A nanobody against 3-hydroxyacyl-(acyl carrier protein) dehydratase

A glutamate sits among the leucines and methionines of this site, a negative charge in largely greasy surroundings. It belongs to our target, 3-hydroxyacyl-(acyl carrier protein) dehydratase, which a nanobody approaches with its CDR2 and CDR3 loops. All structures here are modelled, so every effect on binding is a prediction, not a measurement.

The target: MSMLSADHYLPHESPMVLLDKVLSVTEETALCSVVVSENGVLAPFLNARGALPAWYALELIAQTVGVWSGWHGAQSGEPPQVGMLLGGRALKCSVPEFAAGSELFISVSMVLRDEKLASFEGVICIKQEKDNLQVAKGRLNTYQPDKDELIKLTQGKQE

The starting nanobody: QVQLQESGGGLVQAGGSLRLSCAASGGIDDSYPMAWFRQAPGKAREFAAGIRLLSGLTDYEDSVKGRFTISRDNAKNTMYLQMNSLKPEDTAVYYCAATQLVIFGARISAEYVSYWGKGTQVTVSS

The predicted pose of the binder on its target:
Amino acid sequence: MSMLSADHYLPHESPMVLLDKVLSVTEETALCSVVVSENGVLAPFLNARGALPAWYALELIAQTVGVWSGWHGAQSGEPPQVGMLLGGRALKCSVPEFAAGSELFISVSMVLRDEKLASFEGVICIKQEKDNLQVAKGRLNTYQPDKDELIKLTQGKQE
Amino acid sequence: QVQLQESGGGLVQAGGSLRLSCAASGGIDDSYPMAWFRQAPGKAREFAAGIRLLSGLTDYEDSVKGRFTISRDNAKNTMYLQMNSLKPEDTAVYYCAATQLVIFGARISAEYVSYWGKGTQVTVSS
């Protein structure tokens, strides 16, 4: 698998990319990983124990959706697209934090697409010796505005 | 109608502090990403600090990291920028910004800001 870093598929200029690797992208799915480490992308967000508070899970899921979108755009020469996040829903975490040293695996699957609307289900797992442990799950609903809608949504013009 | 009103700018000596406020009204609440941008004379408007929508993550431009602190008071619907250890190069008009638009993983971009305040001048004398 060709492994470009996650920041390649996300809008650049951001020290806020919270993912390390893109492991796979399919037509309706994406899988990314990140290590909970003081020497990595998550360093600014770690608590005193060096752990990542679990409420960051929804941001990790959201950025993995962004990787899915950016990868498909790159295949056709398109830049990363702006969207609207209509809501993050149903975040469930089985732990209060992700321990220092953990490698987190974030998967997203498109579960609904209707024109400009899409819904993604995201899951975060930690790999164990025999099995993956699911530690978080959430859902994101997104809307992809067209150019006319973008004009209305910028420069203070709303309807 | 959505409005953003900045206050708290002024003249300060290098090494000093200021606290900027941005009061939001007309339908902006804690579900909107918000940010401070600044524009020095003769330069482009640049991102200084921001708060992301879902996570509440704070994001700082490298030149202000460690000196500026962004925060939000949801009860007052007001965002703050605490600016410490001010330097002459911090002299700029500071703008409050809010948006419904996101590019996942990205810092808020000026081109996708939905609402701008009118700006407040910060002048740091040497």

We number residues sequentially along each chain, not by an antibody scheme, making that glutamate the target's E59. Every mutation is in the binder and is made on the best design so far.

1. We begin with A106→G in CDR3, where the alanine rests on the target's P11. In the prediction, this appears to compromise binding. No reliable pose emerges; losing the methyl group probably costs packing and loosens the loop.

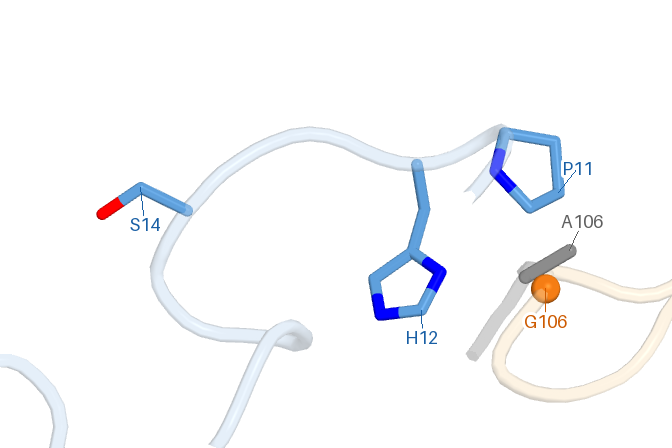
A106→G beside the target's P11, H12 and S14, with the old side chain gray, the new one orange and target residues blue. Each close-up shows one of several predicted models, with close polar atoms joined by dashes; the text counts only contacts that most of the models share.

2. Next come L53→I and G105→Q. The leucine touches the target's L85, and the glycine's backbone hydrogen-bonds to the target's S14. Against the best design so far, the pair is predicted to make a poorer binder. The pose is uncertain. Glutamine may crowd the loop, but either mutation could be responsible.

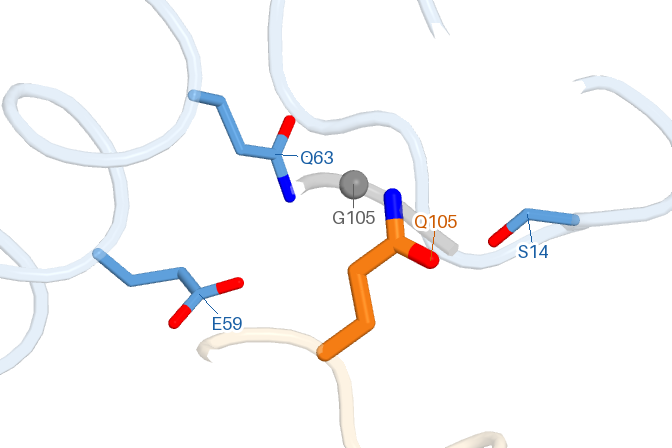
G105→Q, overlaid on the earlier pose, near the target's S14, E59 and Q63.

3. Now we combine L53→V and D59→I in CDR2, whose old side chains meet the target's L85 and M16, respectively. The modelled complex binds less tightly. Without a trustworthy pose, we cannot separate shortening the leucine from replacing the charged aspartate.

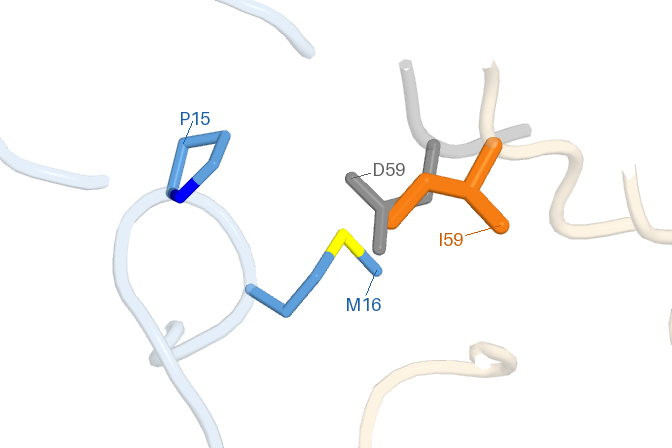
D59→I beside the target's P15 and M16.

4. This variant pairs L53→I, again at the contact with the target's L85, with L101→N. L101 lies among the target's V82, M84, L150 and L153. Computed binding appears to suffer, and the binder finds no dependable placement. A polar amide seems ill suited to that oily patch, though position 53 may contribute.

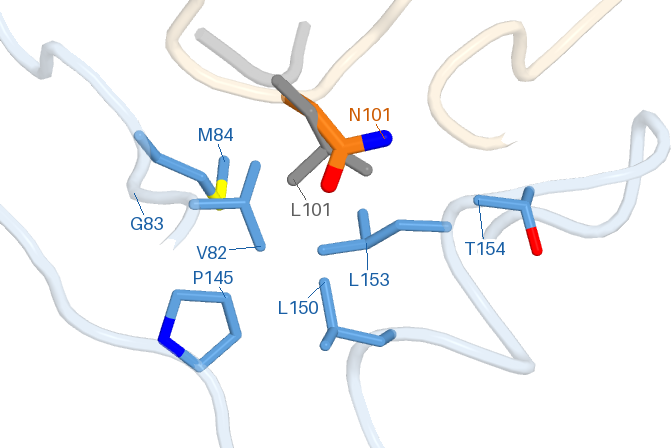
L101→N, overlaid on the earlier pose, among the target's V82, M84, L150 and L153.

5. Consider L54→A, at a CDR2 leucine touching the target's L58, L85 and G88. We get a poorer predicted binder, with no settled pose. Alanine is probably too short to fill the space between those leucines.

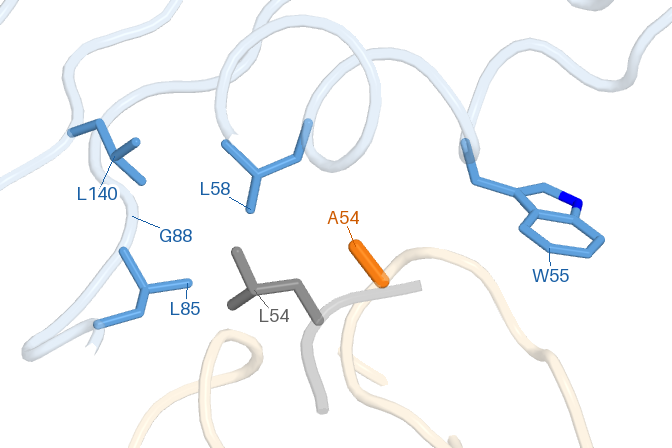
L54→A near the target's L58, L85 and G88.

6. With Y112→E, we replace a CDR3 ring that leans on the target's V82. The complex is expected to bind less tightly. Its geometry is unresolved, but a carboxylate is likely a poor substitute for an aromatic face against valine.

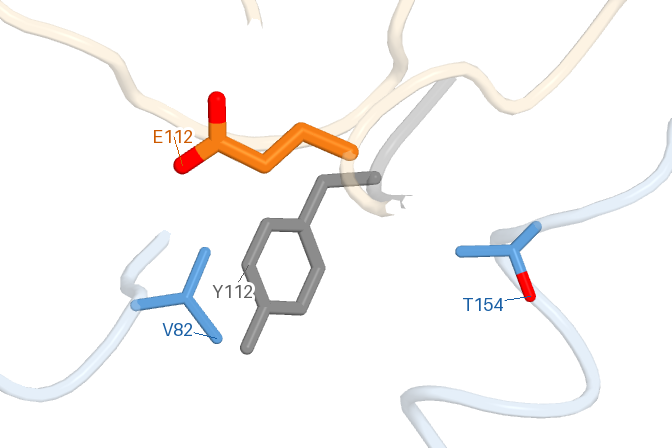
Y112→E, overlaid on the earlier pose, near the target's V82 and T154.

7. We turn to V102→I, where the valine makes a backbone-to-backbone hydrogen bond with the target's G83. In the model, this appears to boost binding, and we carry it forward. That bond persists. Elsewhere, the binder's D30 gains a salt bridge to the target's R89, while its R52 and L53 lose their contacts with the target's S14 and L85, respectively. The local contacts don't explain the gain; perhaps the binder settles differently.

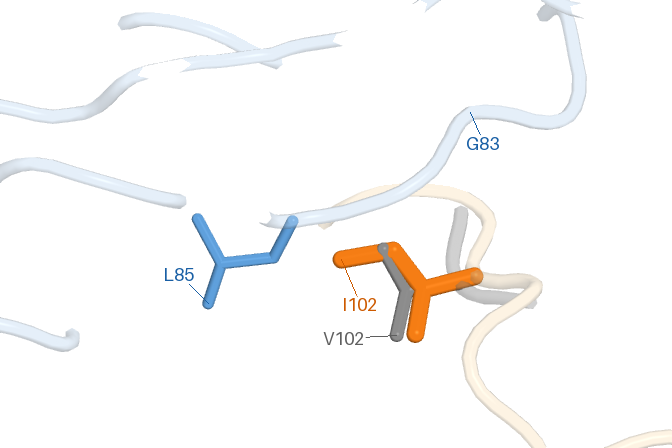
V102→I beside the target's G83 and L85.

8. Take L54→Y. At this stage the leucine touches the target's L58, L85 and R89. The mutation is predicted to make a far better binder, and we keep it. Tyrosine retains those neighbours, reaches the target's A62 and E59, and hydrogen-bonds to the glutamate. The binder also gains an S31 hydrogen bond to the target's R89, while its I102 and F104 meet the target's M84 and Q63, respectively. The ring probably fills space that alanine and leucine leave open, with a hydroxyl suited to the charge there.

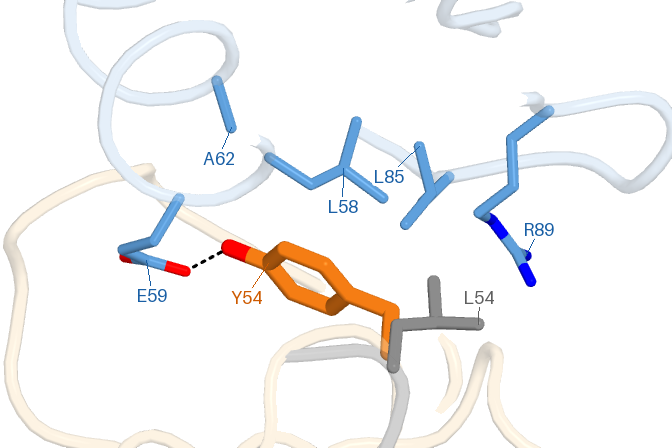
L54→Y among the target's L58, E59, A62, L85 and R89.

9. Now A106→I. The alanine touches the target's P11, and its backbone here hydrogen-bonds to the target's S14. The computed complex binds far less tightly and has no convincing pose. Since glycine also loses, this spot seems to have room for a methyl group and little more.

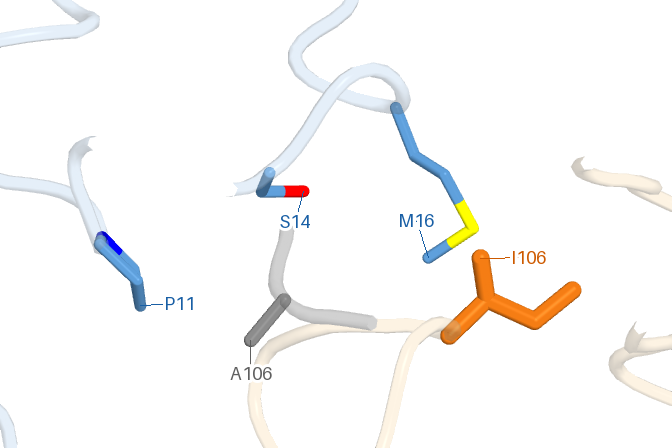
A106→I, overlaid on the earlier pose, near the target's P11, S14 and M16.

10. We try L101→I with R107→Y. The leucine contacts the target's V82, L150 and L153; the arginine lies against the target's P15. Predicted binding appears badly compromised, with no reliable pose. Isoleucine branches closer to the backbone and may fit poorly, but the tyrosine could equally be the cause.

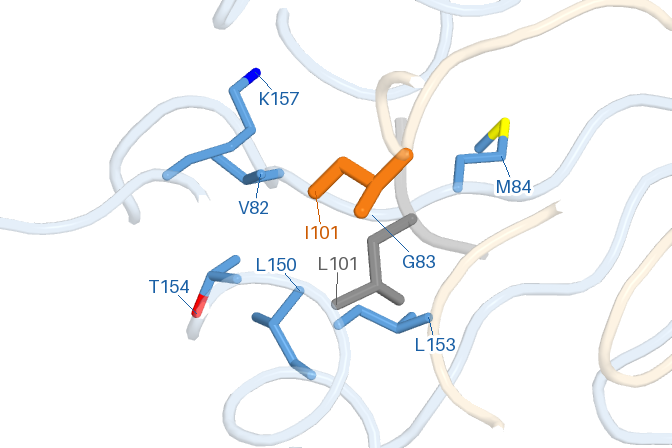
L101→I near the target's V82, M84, L150 and L153.

11. Next is Q100→V, at a glutamine that only grazes the target's G83, M84 and L153. Predicted binding is about unchanged, so we retain glutamine. Valine does settle against M84 and L153, suggesting that extra hydrophobic contact here buys little.

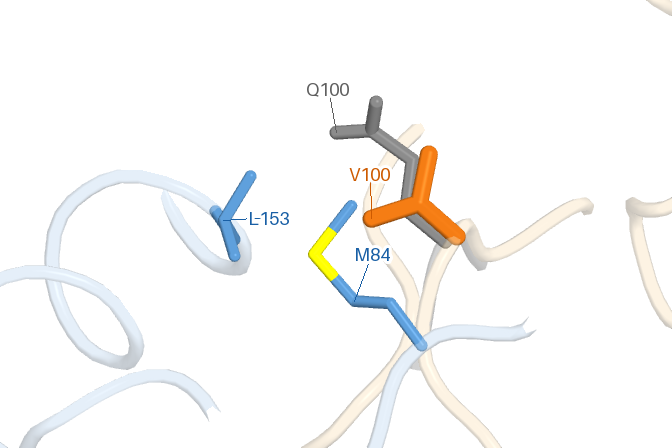
Q100→V beside the target's M84 and L153.

12. Here we combine S31→H and S55→R. S31, in CDR1, hydrogen-bonds to the target's R89 and L85 backbone; S55 touches and hydrogen-bonds to the target's E59. The complex is expected to bind far less tightly, and its pose is uncertain. Arginine looks attractive beside glutamate, but either larger side chain may overfill a space suited to serine.

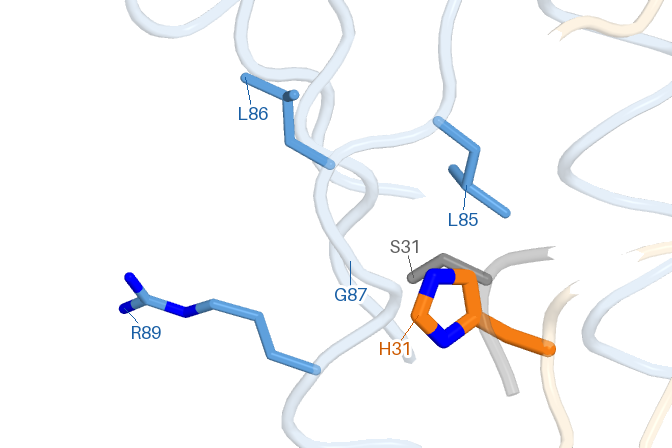
S31→H near the target's L85, L86, G87 and R89.

13. With D59→S, we shorten the binder aspartate that touches the target's M16. In the prediction, binding appears to drop sharply, and no clear pose remains. That contact hardly explains so large a loss; the aspartate may also help organise CDR2.

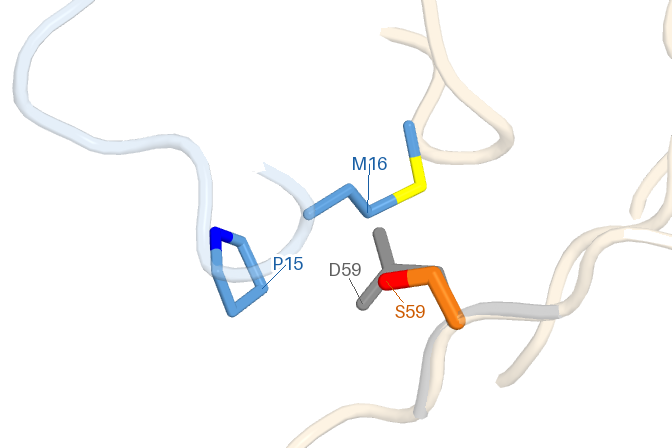
D59→S, overlaid on the earlier pose, beside the target's P15 and M16.

14. Consider G56→P, at a glycine that just brushes the target's W55. The result is a far poorer predicted binder. Proline does press against W55, but the binder's S55 loses its hydrogen bond and packing with the target's E59, and its S31 lets go of the target's R89. The rigid ring probably distorts the CDR2 turn.

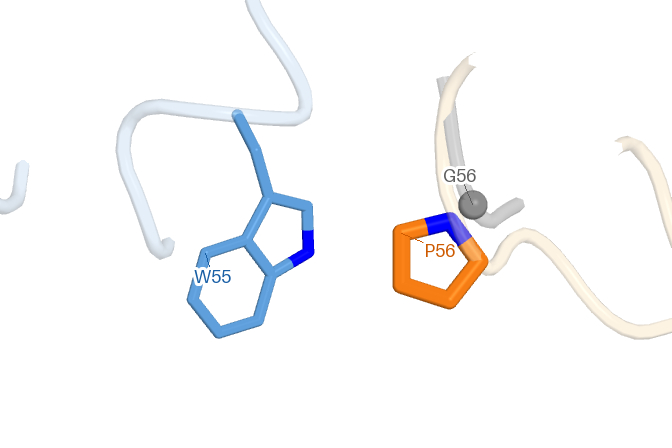
G56→P beside the target's W55.

15. We pair S114→G with Y115→N. The serine hydrogen-bonds to the backbone of the target's L153, and the tyrosine rests on the target's K157. The modelled complex binds more tightly, and both mutations stay. Glycine merely skims the target's L153 and T154, and asparagine has no lasting contact. The contacts don't explain this gain, and neither mutation can take sole credit.

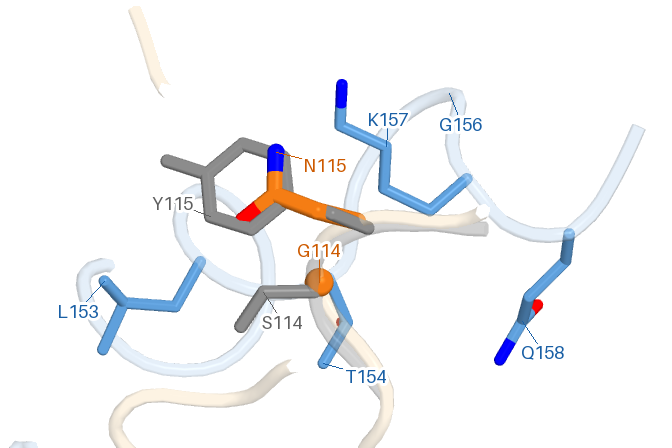
S114→G and Y115→N near the target's L153, T154 and K157.

The best design overall carries L54→Y, V102→I, S114→G and Y115→N. It is predicted to bind far better than the start, with a confidently modelled interface.

Its sequence: QVQLQESGGGLVQAGGSLRLSCAASGGIDDSYPMAWFRQAPGKAREFAAGIRLYSGLTDYEDSVKGRFTISRDNAKNTMYLQMNSLKPEDTAVYYCAATQLIIFGARISAEYVGNWGKGTQVTVSS

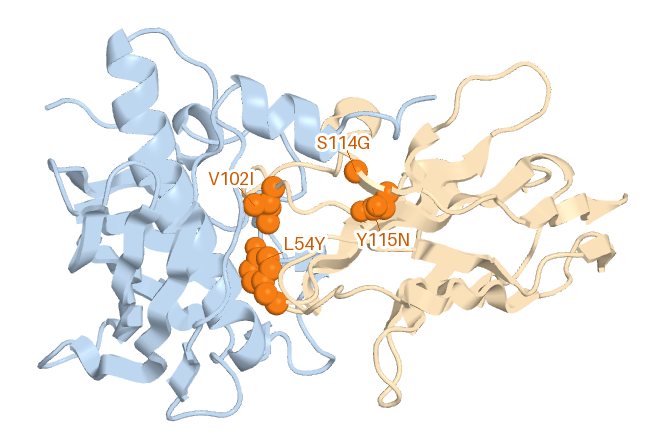
The final complex, with the target pale blue, the binder pale orange and side chains that differ from the start as orange spheres.

So what does this target want? The predictions favor hydrophobic packing with well-placed hydrogen bonds. Above all, they favor tyrosine at binder position 54, lying against the target's L58 and L85 and bonding to its E59. In CDR3, they favor isoleucine at 102, whose backbone pairs with the target's G83, alanine at 106 against its P11, and tyrosine at 112 against its V82. CDR2 does best keeping G56 and D59.

The binder's L57, I103 and F104 supply further packing, though they go untested. Its L101, G105 and serines at 31 and 55 look worth preserving, on evidence from paired mutations only.

The predictions argue against shrinking position 54, charging 112, putting proline at 56, or moving 106 to glycine or isoleucine. Added contact is not enough in itself: valine at 100 gains nothing, while the pair at 114 and 115 gives up contacts and improves predicted binding.